# Mutational analysis of a minibinder against a sigma-70 ECF-like domain

The surface covered by the binder was largely helical, with exposed hydrophobic side chains bordered by acidic and basic ones. It belonged to an RNA polymerase sigma-70 ECF-like HTH domain-containing protein from a Verrucomicrobiota bacterium. All structures and outcomes described here were computed predictions, untested by experiment.

Target sequence: MINYAVARHRLKRGGSDPLRLTLEFYDSRKIDVTALDQALQALETLDARQARIVELRFFAGLTVEETAELLEISPATVKRDWTVAKIWLRRELSAN

Starting binder sequence: SAESILEYLDNGFGFDAEEQVKFIKSIKDPEKREEAAKYQVKGRRKIMKDFIKKQKELKSDEEKAEYLNNAKDELMEELKEKFQ

Predicted structure:
């Protein structure tokens, strides 16, 4: 506990506490990582921009505004595409 | 469940990305900045896949946190080496 708690405080991640960060990783075991990777590859063939937004938001940790700046599109477009992509991914990951 | 998948996607694989994001944002050349962002995505995607397999061998939350912190630090060093 001590080392894990100290490391989390030193990092000061986006307001998250050490337990929440650990639980977020623990909950990723409810999703088949291979299926997620394959679904993202499929999304890229259907809509490359949505796939890029998911990669930047989910893996790179960029905000809507940071993602919009990097891709040179509006924050409103990022929000819309992010929402559509999540719903699509949910269907792909839960229906199969 | 479907709702837990959405929560998972919203929270992301976002462990300790703030320092890496600051580094990427500091890159002035837009093409180099985009390349660094792609490198970060690939690295963090690999860390997630490796951690899911590895965590079966880790006995405590402390070991899991140490594993993830080490992987994150290694990726940050790679980013600095390639894009600084």
């Amino acid at each position: 506990m001590i080392n894990y708690a100290v490391a989390r405080h030193r990092l000061k991640r986006g307001g998250s506490d050490p337990l929440r960060l650990t639980l977020e990783f623990y909950d990723s075991r409810k999703i088949d990582v291979t299926a997620l990777d394959q679904a993202l590859q499929a999304l890229e063939t259907l809509d490359a921009r949505q796939a890029r937004i998911v990669e930047l938001r989910f893996f790179a940790g960029l905000t809507v505004e940071e993602t919009a700046e990097l891709l040179e599109i509006s924050p409103a477009t990022v929000k819309r595409d992010w929402t559509v992509a999540k719903i699509w991914l949910r269907r792909e990951l839960s229906a199969n | 469940s479907a709702e837990s998948i959405l929560e998972y996607l919203d929270n992301g694989f976002g462990f300790d990305a703030e320092e890496q994001v600051k580094f990427i944002k500091s890159i002035k050349d837009p093409e180099k900045r985009e390349e660094a962002a792609k490198y970060q995505v690939k690295g963090r995607r690999k860390i997630m896949k490796d951690f899911i397999k590895k965590q079966k061998e880790l006995k405590s939350d402390e070991e899991k946190a140490e594993y993830l912190n080490n992987a994150k630090d290694e990726l940050m060093e790679e980013l600095k080496e390639k894009f600084q």

The 84-residue binder initially met the target through its first three helices and the loop after helix 1. Each mutant was made from, and compared with, the working design, meaning the highest-ranked binder up to that point.

## Lys25Arg

Lys25, in binder helix 2, formed a salt bridge with target Glu66. With arginine there, the design ranked far lower. Arg25 kept that bridge and added one to target Glu69, so the contacts did not explain the loss.

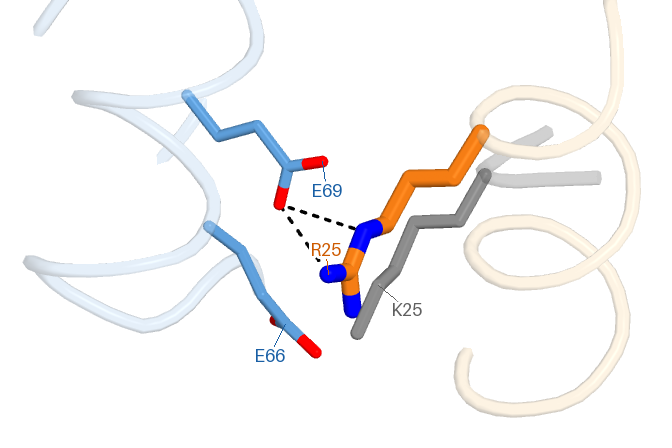
Lys25Arg beside target Glu66 and Glu69, with the old side chain gray, the new one orange and target residues blue. Dashes in these pictures mark polar contacts in a single prediction; the text goes by what most predictions agree on, which may be fewer bonds.

## Gly12Asn/Arg45Lys/Ala65Arg

Arg45, in binder helix 3, bridged target Asp37 and Glu55, hydrogen-bonded to the Asp37 backbone and lay against Leu40 and Phe59. Binder Gly12 grazed target Phe58, while binder Ala65 had no stable partner. Predicted binding was reduced. Lys45 retained both salt bridges without the backbone bond, Asn12 made no lasting contact, and Arg65 reached target Leu19 in a shifted pose. Losing arginine's hydrogen bond may have contributed, although no mutation was isolated.

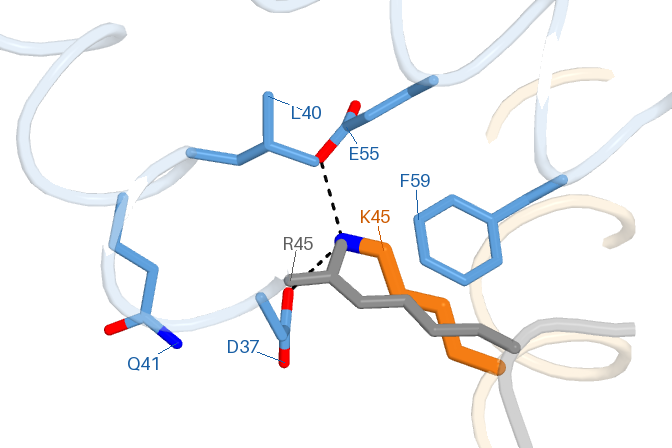
Arg45Lys among target Asp37, Leu40, Glu55 and Phe59.

## Arg45Trp

The same bridging arginine was next replaced alone, by tryptophan. This was predicted to be strongly deleterious. Trp45 lay against target Val33, Leu36, Asp37, Leu40 and Phe59, but both salt bridges disappeared and the binder moved. Added hydrophobic contact apparently could not replace a positive charge between two carboxylates.

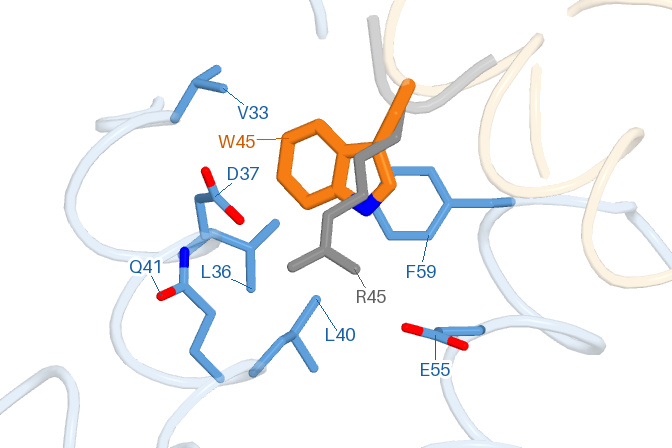
Arg45Trp among target Val33, Leu36, Asp37, Glu55 and Phe59.

## Tyr8Gln/Arg44Val/Ile52Met

Binder Tyr8 touched target Ser28, Ile31 and Phe58, binder Arg44 hydrogen-bonded to the backbone of target Phe59, and binder Ile52 met target Val33. The mutant was predicted to bind far worse. Gln8 lost target Phe58, Val44 touched Phe59 without bonding to it, and Met52 added target Tyr26. The lost aromatic packing and backbone bond were both plausible causes.

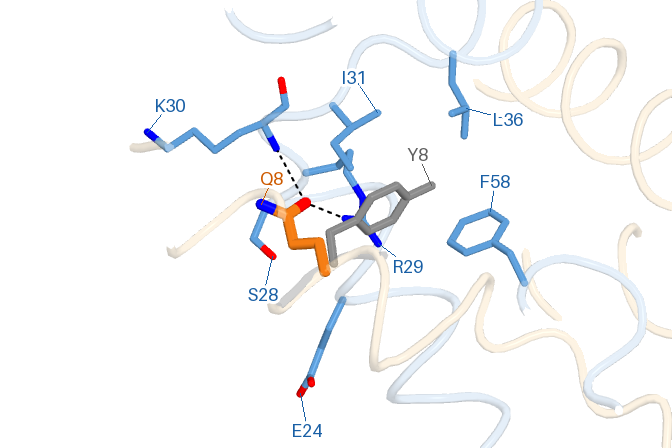
Tyr8Gln near target Ser28, Lys30, Ile31 and Phe58.

## Phe13Val/Val41Thr/Lys64Glu

In the binder loop, Phe13 contacted target Phe25 and Phe58, sharing a backbone hydrogen bond with the latter. Binder Val41 met target Glu55, and binder Lys64 had no regular contact. The combination ranked far lower. In an altered pose, Val13 only brushed the target, Thr41 hydrogen-bonded to target Arg52, and Glu64 remained unengaged. Removing the loop's aromatic ring may have been part of the cost.

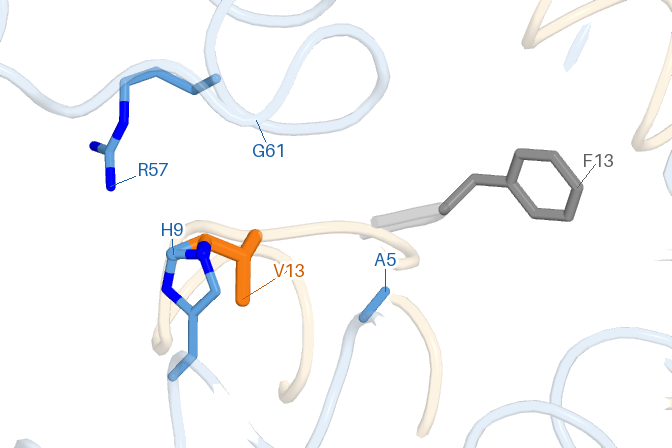
Phe13Val near target Ala5, His9, Arg57 and Gly61, with the old binder laid onto the new pose.

## Arg44Phe

Phenylalanine replaced binder Arg44, the helix 3 hydrogen-bond donor to the backbone of target Phe59. The change was expected to hurt greatly. No reliable pose emerged, but phenylalanine, like valine, cannot donate that bond, suggesting that a long polar side chain mattered here.

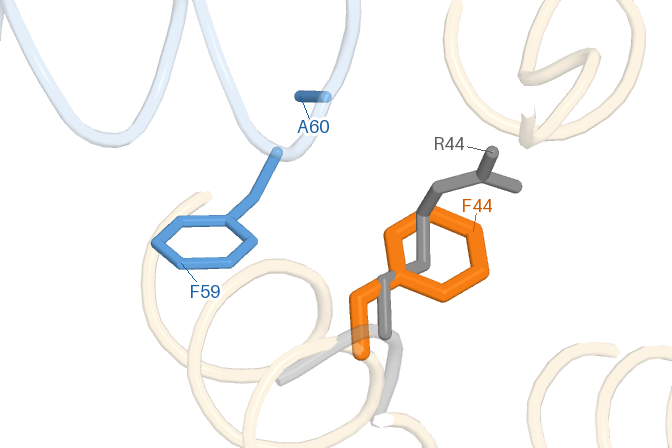
Arg44Phe beside target Phe59 and Ala60.

## Leu6Met

Leu6, in binder helix 1, rested against target Lys86 and Arg90. Methionine improved predicted binding, and this mutant became the working design. Met6 kept the same partners, while binder Gly14 gained a backbone hydrogen bond with target Phe58. The flexible, unbranched side chain may have fitted better along the aliphatic stems of the two basic residues.

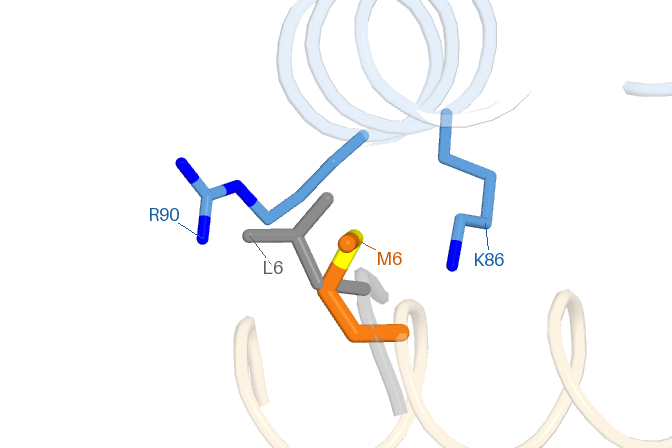
Leu6Met against target Lys86 and Arg90.

## Glu34Ser

Glu34, in binder helix 3, made only glancing contact with target Arg52. The serine mutant ranked lower. Ser34 instead skimmed target Leu70. The contacts offered little explanation, though a longer-range attraction to the arginine may have been lost.

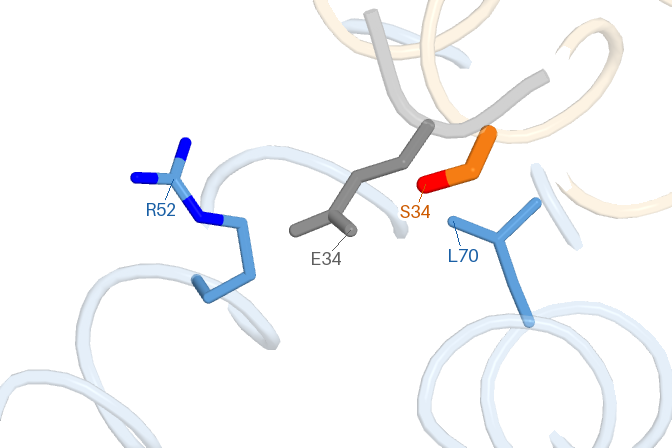
Glu34Ser near target Arg52 and Leu70.

## Gly14Pro

Proline replaced binder Gly14, the loop residue now bonded to the backbone of target Phe58. The mutation was predicted to be roughly neutral and was not retained. Pro14 lost that bond but, in a shifted pose, touched target Leu21, Thr22 and Phe25 and hydrogen-bonded through its backbone to Thr22. Gains and losses seemed to cancel.

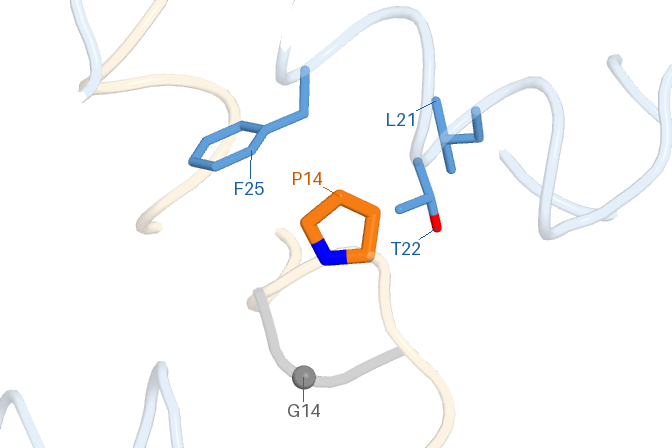
Gly14Pro near target Leu21, Thr22 and Phe25, with the old binder superimposed on the new pose.

## Lys64Glu

In the working design, Lys64 of helix 4 lay against target Leu23. Reversing its charge reduced predicted binding. Glu64 kept that contact, which left the result without a clear local explanation; elsewhere, binder Phe13 lost target Phe59.

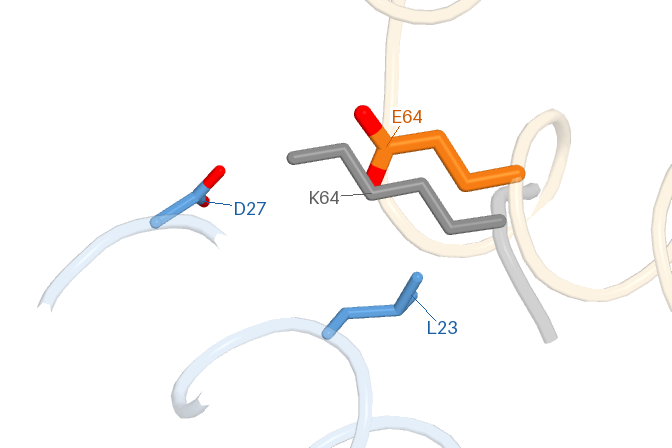
Lys64Glu near target Leu23 and Asp27.

## Ile5Tyr/Val21Tyr/Arg45Ala

Binder Ile5 sat against target Arg90, Leu93 and Ser94, binder Val21 met target Leu62, and binder Arg45 bridged target Asp37 and Glu55. Together the mutations were predicted to be highly deleterious. The binder could not be placed with confidence. Crowding by the tyrosines or loss of the salt bridges could have been responsible.

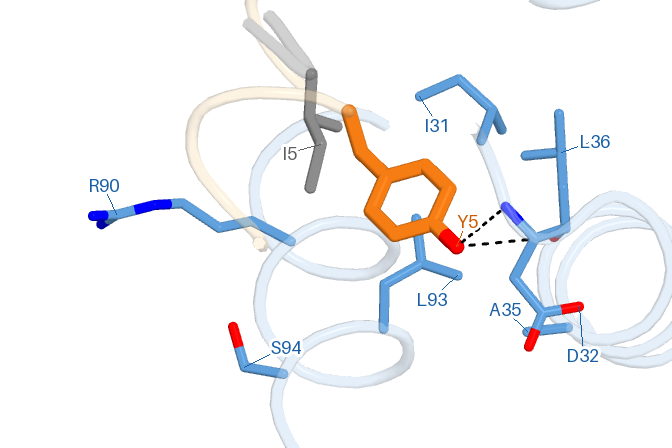
Ile5Tyr among target Ile31, Leu36, Arg90, Leu93 and Ser94.

## Ile5Val

Binder Ile5, adjoining target Arg90, Leu93 and Ser94, was shortened to valine. The mutant was predicted to bind worse. Val5 kept target Leu93 and reached Leu36 but lost the other partners, suggesting that it filled the site less completely.

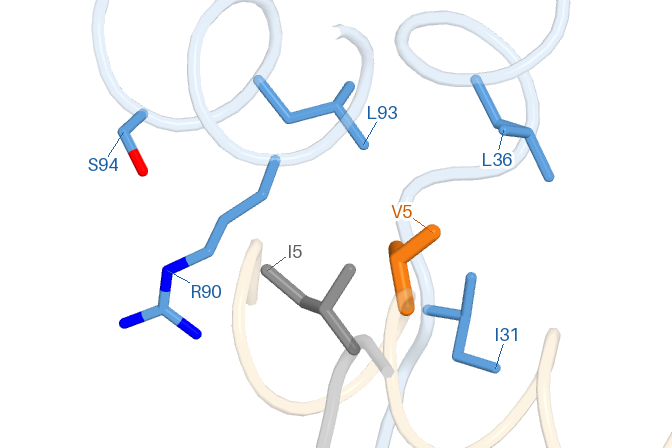
Ile5Val among target Leu36, Arg90, Leu93 and Ser94.

## Gly14Pro/Phe15Pro/Lys25Met

Binder Gly14 bonded to the backbone of target Phe58, binder Phe15 touched target Leu19, and binder Lys25 paired with target Glu66. This mutant ranked higher and became the working design. The pose shifted, placing Pro14 against target Phe25 and Gly61, Pro15 against target Leu21, Thr22 and Phe25, and Met25 along target Glu66 and Glu69. Consecutive prolines may have stiffened the loop against the target's aromatic ring. Because Gly14Pro alone had been neutral, the gain probably required at least one of the other mutations.

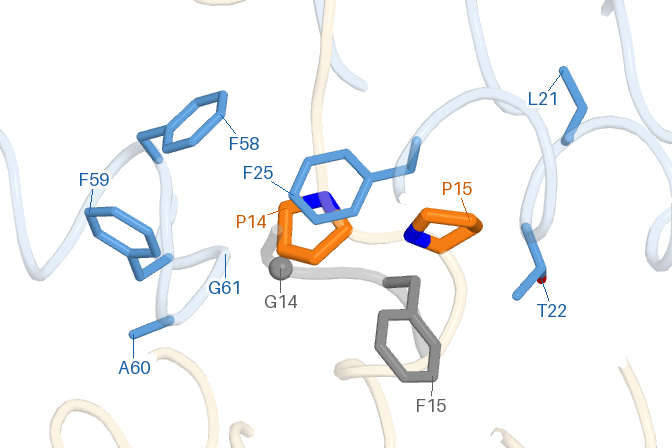
Gly14Pro/Phe15Pro beside target Leu21, Thr22, Phe25 and Gly61.

## Lys38Glu/Phe51Leu/Leu68Lys

Binder Lys38 touched target Arg52, while binder Phe51 and Leu68 both contacted target Tyr26. Predicted binding was sharply reduced. Glu38 gained a salt bridge with target Arg52, but Leu51 lost steady contact and Lys68 brought a charge beside the tyrosine. Poorer hydrophobic cover of that ring may have outweighed the new ion pair.

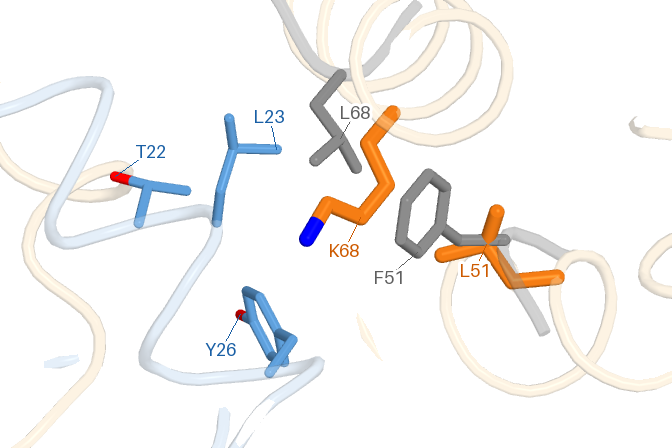
Phe51Leu/Leu68Lys near target Thr22, Leu23 and Tyr26.

## Met25His

Binder Met25 extended along target Glu66 and Glu69. Histidine in its place was expected to hurt. His25 touched only target Glu66, perhaps because a rigid ring followed this surface less well than a flexible chain.

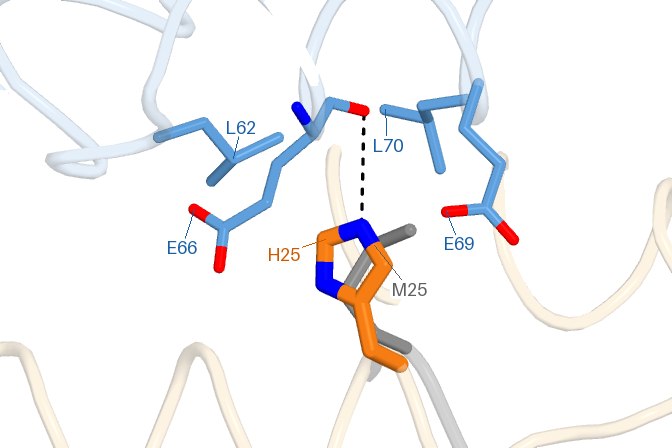
Met25His near target Leu62, Glu66, Glu69 and Leu70.

## Asn11Trp/Val21Leu/Gln40Leu

Binder Asn11 and Gln40 hydrogen-bonded to the target backbone at Ile2 and Ala60, respectively, and binder Val21 touched target Leu62. The mutant ranked far lower. Trp11 met target Phe25 and both leucines contacted target Ala60, but neither hydrogen bond survived. Nonpolar packing was probably a poor substitute, although the individual effects were unresolved.

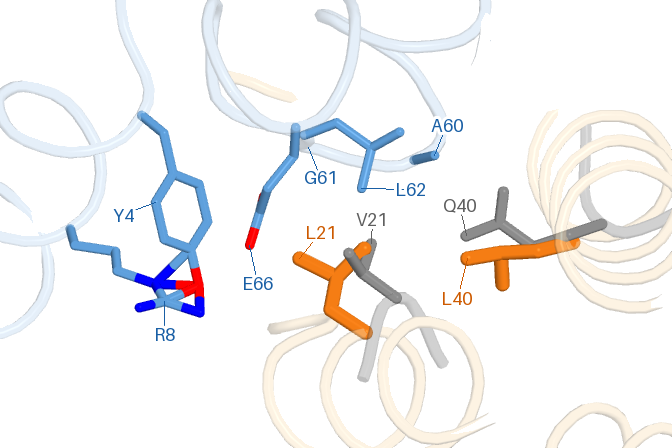
Val21Leu/Gln40Leu near target Ala60, Gly61 and Leu62.

## Met6Leu/Pro14Gly/Met25Leu

Binder Met6 lay against target Lys86 and Arg90, binder Pro14 against target Phe25 and Gly61, and binder Met25 against target Glu66 and Glu69. Replacing all three was predicted to be deleterious. The pose changed: Leu6 kept the same partners, Gly14 exchanged its packing for a backbone bond to target Thr22, and Leu25 lost target Glu69. Undoing Leu6Met and loosening the loop may both have contributed.

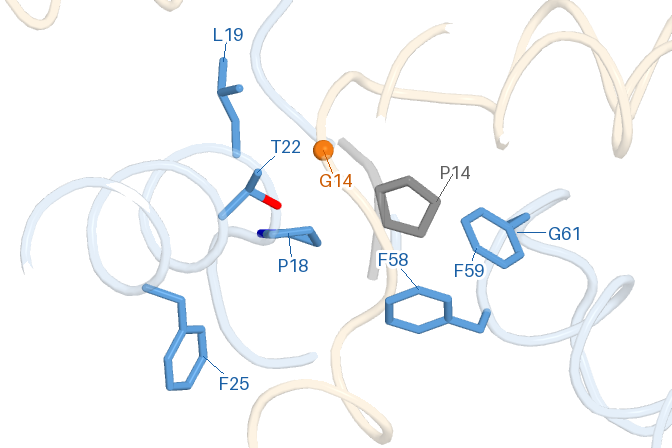
Pro14Gly near target Thr22, Phe25, Phe58 and Gly61.

## Leu6Met/Gly14Pro/Phe15Pro/Lys25Met and the target's preferences

The best design overall carried these four mutations and ranked far higher than the starting binder, with a confidently predicted interface.

Final binder sequence: SAESIMEYLDNGFPPDAEEQVKFIMSIKDPEKREEAAKYQVKGRRKIMKDFIKKQKELKSDEEKAEYLNNAKDELMEELKEKFQ

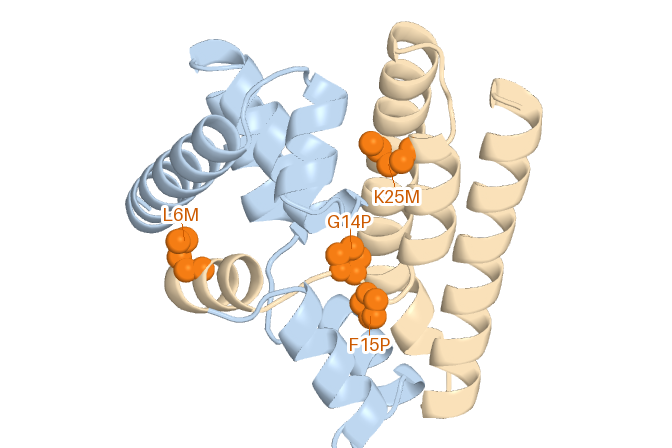
The final complex, with the target pale blue, the binder pale orange and side chains that differ from the start as orange spheres.

The predictions favored polar anchors on binder helix 3: arginine at position 45 between target Asp37 and Glu55, and arginine at 44 reaching the backbone of target Phe59. Glutamine at 40 probably served similarly at target Ala60. On helix 1, they favored isoleucine at 5 against target Leu93 and methionine at 6 along target Lys86 and Arg90.

Evidence from combined mutations was less direct. It supported binder prolines at 14 and 15 against target Phe25, aromatic residues at 8 and 13, and hydrophobic residues at 51 and 68 around target Tyr26. At position 25, uncharged, flexible methionine was preferred to histidine beside the target's glutamates.

The changes to avoid, by these predictions, were replacing polar anchors with hydrophobic groups, shortening binder Ile5, and assuming that peripheral binder residues such as Glu34 and Lys64 were free to vary. An added salt bridge was not, by itself, a reliable sign of improved predicted binding.